# Side-chain replacements in a minibinder against a 2-hydroxyacid dehydrogenase domain

This site mixes nonpolar side chains, spread over helices, strands and loops, with backbone groups that need hydrogen-bond partners. A binder has to cover the former without stranding the latter. The target is a D-isomer specific 2-hydroxyacid dehydrogenase catalytic domain-containing protein, and the binder has 77 residues. All structures and binding outcomes here are model predictions, and none comes from an assay.

Target sequence: MAKPKVFITRQLPTELASLEQIVTLEVWRQRQPPPYEVLLEKVKTIDGLLCLLTDRIDCQLIEAATSLKVISIMAVGYDNIDISAATARHIPVGYTPGVLTDAT

Starting binder: QEVLVKFVPIKSKDDPIPKVKGVYGEDPGTVEIELLSPNLIRADLDPKKSKKSALYLIVLDFNGEDKLFFVFVEFSN

Structure prediction before any mutation:
């Protein structure tokens, strides 16, 4: 199986070299988030998307992302993602809820 | 450092519990993964070298299919 292609919608302050042994990474390098039209084009050929709450992941984008298998969001929520559309395509969305606050 | 990762839209309680196939990252150190439910992971990540942040890739086996999840962590150093 060819290495999965993953688009990351922002630069991260971390080394990525070891992950490129497992996946092919394309990183958005500008300070502003990718414009919707750019994101819509980028998702057409990827297997995974790593995004933020500032990225609009609506039904149109999910439909265009014909090879997309997973969405990871660097946030405690996913208000920007059309969950119904992702569910219809069997695309899981992973996020990091802030549940460590259960202490008194 | 402890992080929770939750998955949506896994809706069915009949879904098989995924299995962790691997965790990858730059010099990952100690990694402990616990599946709390079919759609919730607790990850305890303790890198070998002190660092401010890291991106990890968690590979799960969902009923014979590999799913790749990214977790970005900012460490309290």
């Amino acid at each position: 199986m060819a290495k999965p292609k993953v688009f990351i919608t922002r630069q991260l302050p971390t080394e990525l070299a070891s992950l490129e042994q497992i996946v092919t990474l394309e990183v958005w390098r500008q300070r502003q988030p990718p414009p919707y039209e750019v994101l819509l084009e980028k998702v057409k050929t990827i297997d995974g998307l790593l995004c933020l709450l500032t990225d609009r992941i609506d039904c149109q984008l999910i439909e265009a992302a014909t090879s997309l298998k997973v969405i990871s969001i660097m946030a405690v929520g996913y208000d920007n993602i059309d969950i119904s559309a992702a569910t219809a395509r069997h695309i899981p969305v992973g996020y990091t809820p802030g549940v460590l606050t259960d202490a008194t | 450092q402890e992080v929770l990762v939750k998955f949506v839209p896994i809706k069915s309680k009949d879904d098989p519990i995924p299995k962790v196939k691997g965790v990858y990252g730059e010099d990952p150190g100690t990694v402990e993964i616990e599946l709390l439910s079919p759609n919730l992971i607790r990850a305890d990540l303790d890198p070998k070298k002190s660092k401010k942040s890291a991106l990890y890739l968690i590979v799960l086996d969902f009923n014979g299919e590999d799913k790749l999840f990214f977790v970005f962590v900012e460490f309290s150093n």

Each mutant is built on the running best and compared with it. Replacements are always in the binder, and target residues are labelled as such.

## Mutant 1: S53G + A54M + L55Y

Binder S53 hydrogen-bonds to the backbone of target P13, and A54 grazes target T14. Binder L55 nestles among target L12, L16, L19 and L50.

The mutant is predicted to be very harmful. The model cannot place it reliably, so there are no new contacts to read. Tyrosine may be too bulky and polar for the leucine cluster, though losing the serine hydroxyl or enlarging A54 could also matter.

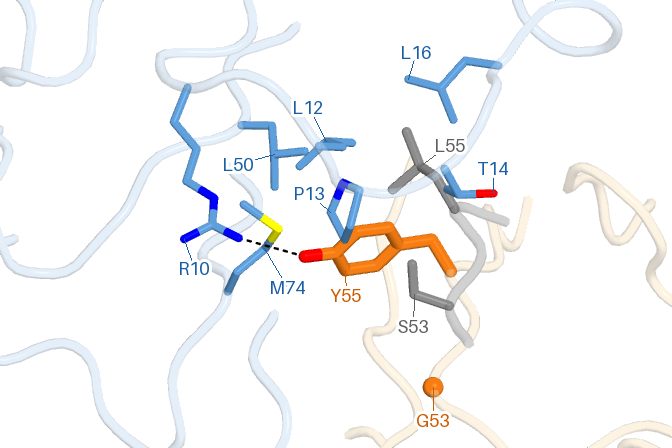
L55Y and S53G near target L12, P13, L16 and L50, with old side chains gray, new ones orange and target residues blue. These views use one predicted model apiece and draw its polar contacts as dashes; the text counts only contacts that most of the models share.

## Mutant 2: V8G + Y24H + F69Y

Binder V8 sits against target Y78, I83 and Y95 and pairs its backbone with target V93. Binder Y24 touches target I22, while F69 covers target V70, P92 and G94.

Together these replacements are predicted to be strongly harmful. The binder shifts, and G8 merely brushes target T87. Binder H24 keeps its contact, and Y69 hydrogen-bonds to the backbone of target G94 and Y95, whose backbone partner changes from binder K6 to L4. Stripping the side chain at 8 may unseat the first strand, or the new hydroxyl may compete with it.

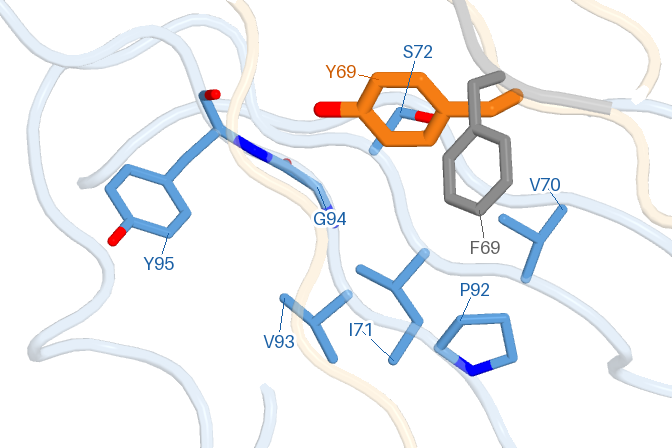
F69Y beside target V70, S72, P92, G94 and Y95.

## Mutant 3: K6M + V8L + G25A

Binder K6 lies on target Y95 and P97, with a backbone hydrogen bond to the tyrosine. Binder V8 meets target Y78, I83 and Y95, and the G25 backbone bonds to target S18.

This set is predicted to be helpful and becomes the running best. Binder M6 and L8 keep their predecessors' partners, while A25 only skims target S18 and L19. Uncharged methionine and larger leucine plausibly cover the same nonpolar surface better, but their contributions cannot be separated from that of A25.

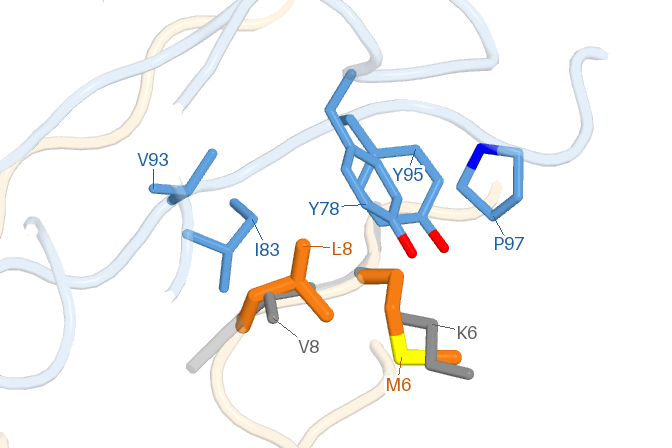
V8L and K6M against target Y78, I83, Y95 and P97.

## Mutant 4: L4F + V5L

In the running best, binder L4 touches target G98 and shares a backbone hydrogen bond with it. Binder V5 hardly reaches target Y95, T96 and P97.

The pair is predicted to be helpful, and both are carried forward. Binder F4 now rests on target P97 and L5 on target G94, although binder V3 leaves target T96. Aromatic rings stack well on proline and leucine reaches farther than valine, so either could explain the gain.

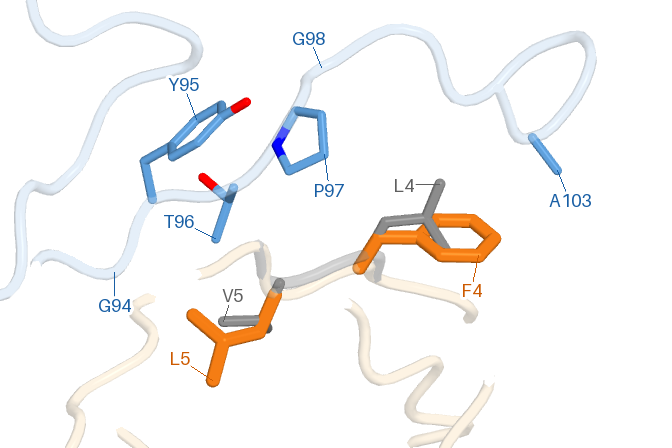
L4F and V5L along target G94, Y95, T96, P97 and G98.

## Mutant 5: S53N + S76N

Binder S53 hydrogen-bonds to target P13 and T14, whereas S76 has no lasting target contact.

The change is predicted to be harmless, with no gain, so the running best stands. Binder N53 makes the same bonds and N76 stays out of the interface. An amide apparently substitutes well for the hydroxyl.

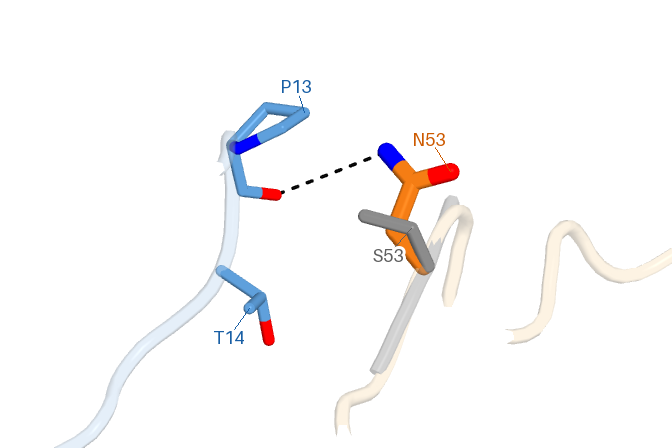
S53N next to target P13 and T14.

## Mutant 6: D44T + S53N + F72P

Binder D44 makes no stable contact, S53 bonds to target P13 and T14, and F72 spans target L12, P13, T14 and M74.

This combination is predicted to be severely harmful. Binder P72 retains only target M74, N53 loses the bond to target P13, and T44 remains uninvolved. Since S53N is tolerated in mutant 5, the likeliest cause is proline removing a broad ring and disturbing the strand, though D44T could affect the fold.

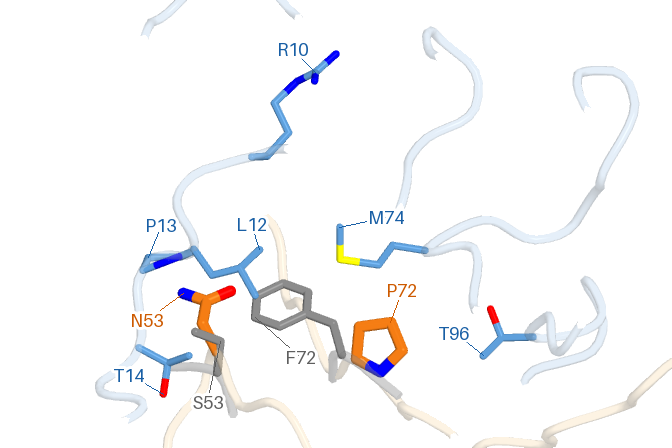
F72P and S53N near target L12, P13, T14 and M74.

## Mutant 7: M6P + P16E

Binder M6 lies across target Y95 and P97 and pairs with the tyrosine's backbone. Binder P16 has no persistent target partner.

The replacements are predicted to be very harmful. Binder P6 keeps the methionine's contacts and E16 gains none, so the contacts do not explain it. Proline lacks a backbone NH and may strain the strand, while removing P16 may loosen a loop.

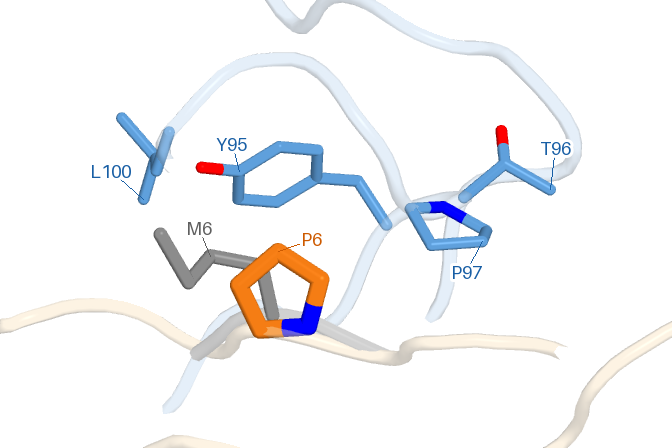
M6P beside target Y95, T96, P97 and L100.

## Mutant 8: L8Y + A25Y

Binder L8 sits among target Y78, I83 and Y95, and A25 lightly touches target S18 and L19.

The two tyrosines are predicted to be highly harmful. Binder Y8 keeps its neighbours and adds a hydrogen bond to target Y78, while Y25 remains marginal. No lost contact accounts for this; crowding by either ring is possible.

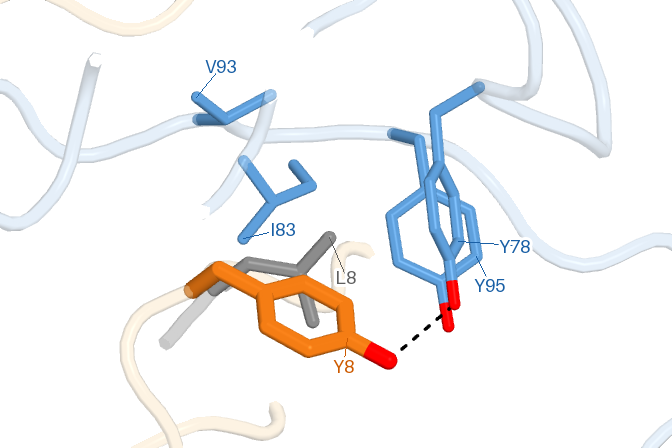
L8Y among target Y78, I83, V93 and Y95.

## Mutant 9: M6L + F70S

Binder M6 covers target Y95 and P97. Binder F70 leans on target V6 and L50, and its backbone bonds to target S72.

This mutant is predicted to be very harmful, and no dependable binding arrangement emerges. Serine probably leaves a nonpolar patch uncovered, although the branched leucine at 6 may contribute.

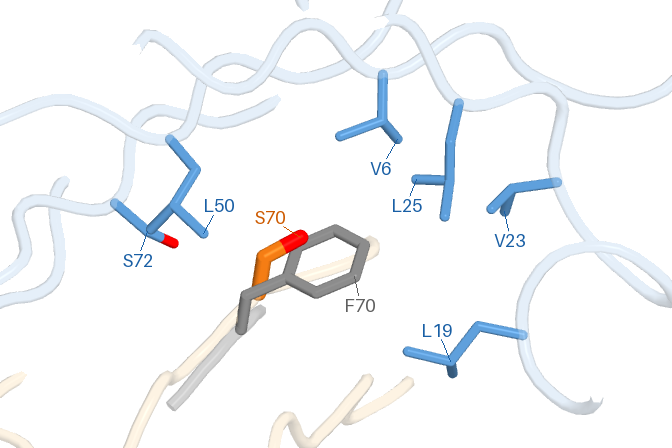
F70S near target V6, L19, L50 and S72.

## Mutant 10: L8P + A54E

Besides contacting target Y78, I83 and Y95, binder L8 pairs its backbone with target V93. Binder A54 is just within reach of target T14.

The pair is predicted to be strongly harmful. Binder P8 touches only target H90, and F4 takes over the backbone bond to target Y95 from M6. Binder E54 stays peripheral. Proline cannot donate a backbone hydrogen bond, which likely makes the strand slip out of register.

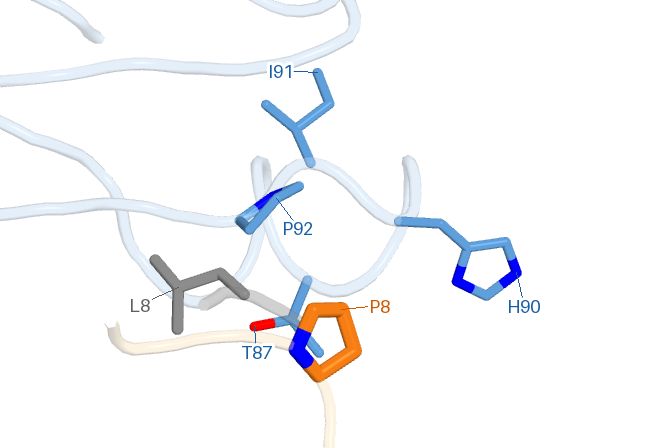
L8P near target T87, H90, I91 and P92, with the old binder overlaid on the new pose.

## Mutant 11: F7I + E26P

Binder F7 scarcely touches target V93. Binder E26 hydrogen-bonds to target S18 but lies against the like-charged target E15.

These replacements are predicted to be harmless but no better, and neither is kept. Binder I7 brushes target P92, V93 and G94, K67 gains target V70, and P26 touches only target E15. The bonds to target S18 may be dispensable, or their loss may be offset by reduced repulsion or by I7.

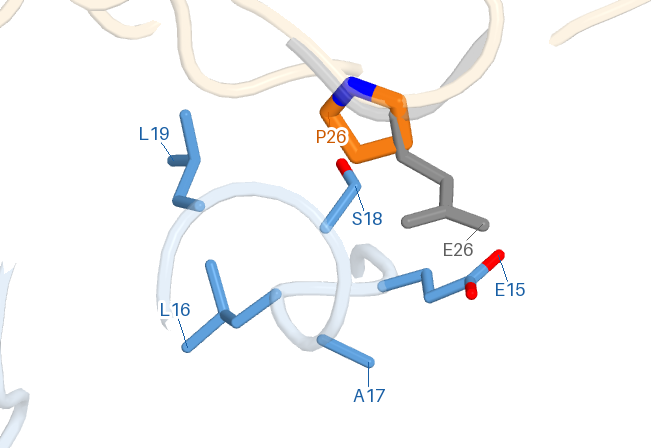
E26P beside target E15, L16, S18 and L19.

## Mutant 12: P9Y + L55E

Binder P9 rests on target T87, and L55 occupies the cluster of target L12, L16, L19 and L50.

The result is predicted to be severely harmful, with no trustworthy placement of the binder. Burying a carboxylate among leucines is costly and is the probable cause. This agrees with mutant 1, though neither changes position 55 alone.

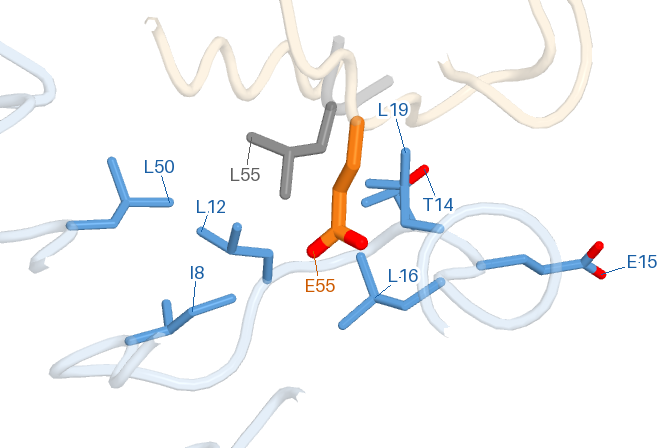
L55E near target L12, L16, L19 and L50, with the mutant overlaid on the earlier design's pose.

## Mutant 13: L8W + F70S

Binder L8 contacts target Y78, I83 and Y95, and F70 contacts target V6 and L50.

The mutant is predicted to be harmful. Binder W8 keeps those partners and hydrogen-bonds to target Y78. Binder S70 loses target V6, and L55 loses target L50, so thinner nonpolar packing is a plausible cause. The milder setback than in mutant 9 shows that F70S does not always prevent a modelled complex.

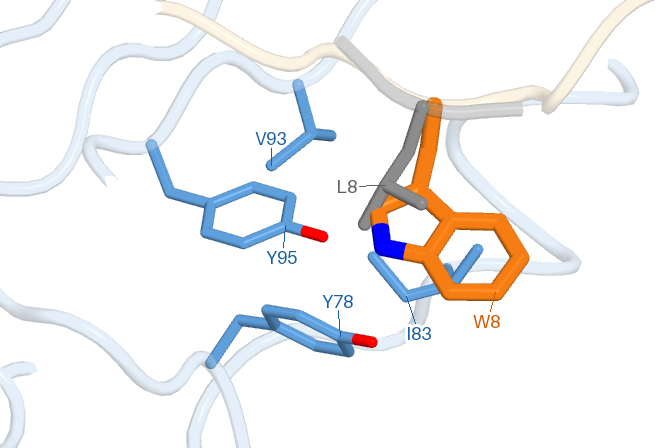
L8W among target Y78, I83, V93 and Y95.

## Mutant 14: M6K + L8D + L68P

Binder M6 and L8 flank target Y95, with L8 also reaching target Y78 and I83. Binder L68 touches target P4.

This trio is predicted to be harmful. Binder K6 preserves the methionine's contacts, and P68 moves to target V70. Binder D8 hydrogen-bonds to target Y78 but gives up target I83 and Y95, probably a poor trade, though proline in a strand may also cost something.

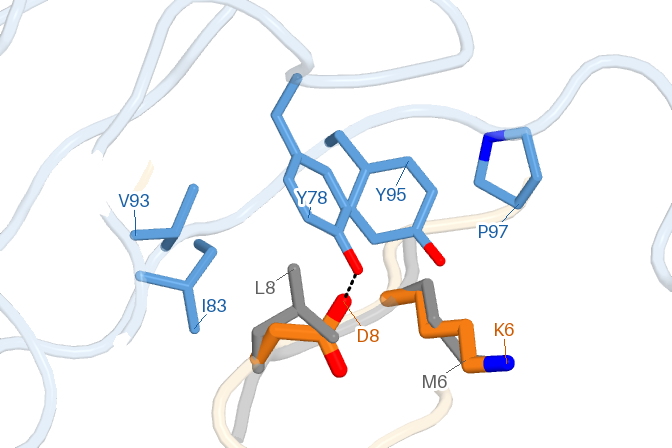
L8D and M6K near target Y78, I83, Y95 and P97.

## Mutant 15: F7V + L68F

Binder F7 has only a glancing contact with target V93, and L68 meets target P4.

The pair is predicted to be harmless, leaving the running best unchanged. Binder V7 stays marginal, while F68 spreads over target P4, V6, D47, G48 and V70. There seems to be room for a ring, but the wider contact brings no net gain.

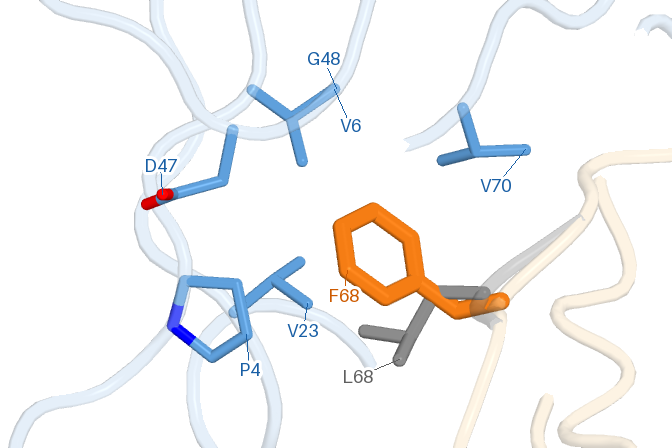
L68F against target P4, V6, D47, G48 and V70.

## Mutant 16: F7I + A54S

Both old residues are peripheral: binder F7 grazes target V93, and A54 grazes target T14.

The combination is predicted to be helpful and becomes the running best. Binder I7 skims target P92, V93 and G94, and S54 still hardly meets target T14. Elsewhere, binder K67 gains target V70 and E26 eases away from the charge of target E15. These small shifts may help, but F7I also appears in the neutral mutant 11, so the credit is uncertain.

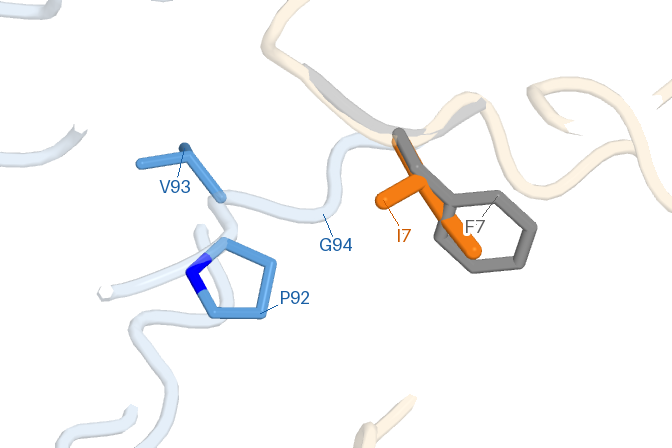
F7I alongside target P92, V93 and G94.

## Mutant 17: E26I + L40V + L68V

Binder E26 touches target E15 and hydrogen-bonds to target S18. Binder L40 contacts target L100, and L68 contacts target P4.

This set is predicted to be very harmful. Binder I26 keeps only target E15, both valines lose their positions' former partners, and S53 loses its bond to target T14. The shorter side chains probably leave gaps at the rim, although I26 may share the blame.

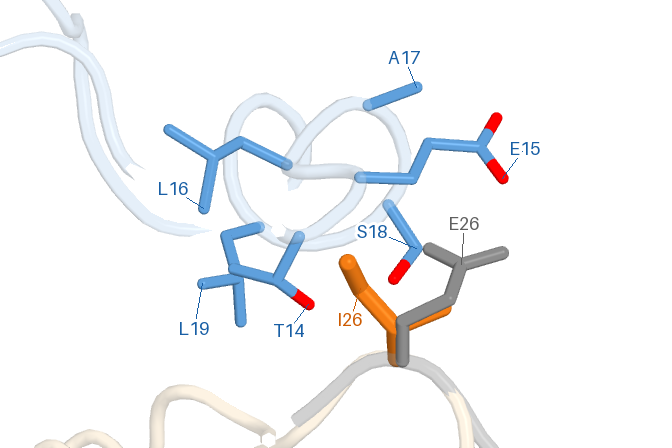
E26I beside target E15, L16, S18 and L19.

## Mutant 18: L5F + E26V

Binder L5 lies on target G94, and E26 bonds to target S18 beside target E15.

The replacements are predicted to be highly harmful. Binder F5 adds target Y95, V26 touches target E15 and L16, and K67 leaves target V70. Losing the bonds to target S18 is an incomplete explanation, since mutant 11 tolerates that. A beta-branched residue may suit the loop poorly, or F5 may crowd the strand.

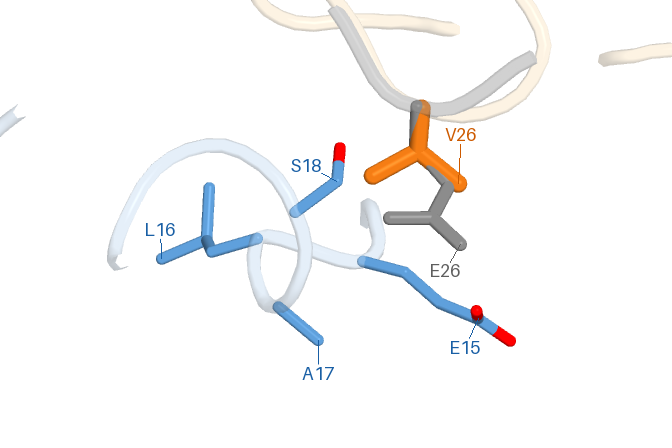
E26V near target E15, L16, A17 and S18.

## Mutant 19: F4T + M6D

Binder F4 now covers target P97 and L100, and M6 covers target Y95 and P97.

The pair is predicted to be strongly harmful. Binder T4 swaps its packing for a hydrogen bond to the backbone of target G98. Binder D6 keeps its contacts and adds a bond to target Y95. The new polar links probably cannot repay the lost nonpolar cover.

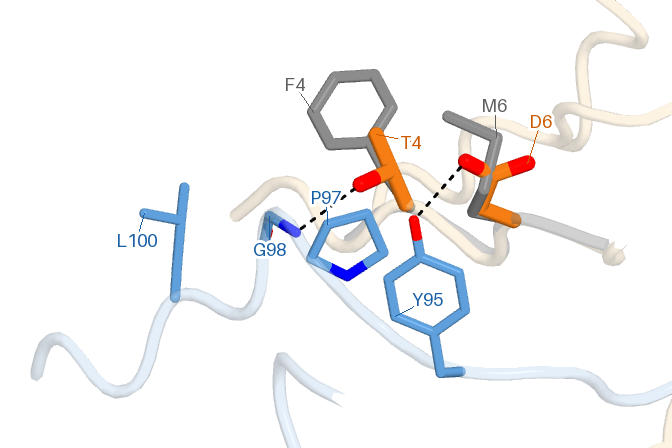
M6D and F4T near target Y95, P97, G98 and L100.

## The resulting design

The best design is mutant 16, carrying L4F + V5L + K6M + F7I + V8L + G25A + A54S. It is predicted to bind far better than the start, and its modelled interface is confident.

Final binder: QEVFLMILPIKSKDDPIPKVKGVYAEDPGTVEIELLSPNLIRADLDPKKSKKSSLYLIVLDFNGEDKLFFVFVEFSN

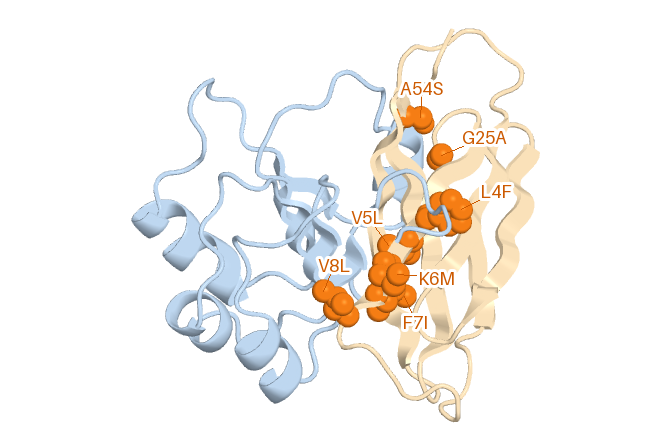
The whole final complex, with the target pale blue, the binder pale orange and side chains that differ from the start as orange spheres.

## What this target wants

The predictions favor a binder strand whose positions 6 and 8 pair with the backbone of target Y95 and V93. Its preferred side chains are nonpolar: phenylalanine at 4 on target P97 and L100, leucine at 5, methionine at 6, and leucine at 8 among target Y78, I83 and Y95.

They also favor keeping binder L55 in the target's leucine cluster, F70 on target V6 and L50, and F72 across target L12, P13, T14 and M74. Binder position 53 accepts serine or asparagine as a hydrogen-bond partner for target P13. Position 7 tolerates isoleucine or valine, and 68 leucine or phenylalanine.

The predictions disfavor proline in the contacting strands, charged or small polar residues on the nonpolar patches, large rings at binder positions 8 and 55, and isoleucine or valine at 26. An extra hydrogen bond to target Y78 or Y95 never accompanies a predicted gain. Because every mutant combines replacements, these single-position preferences remain inferences.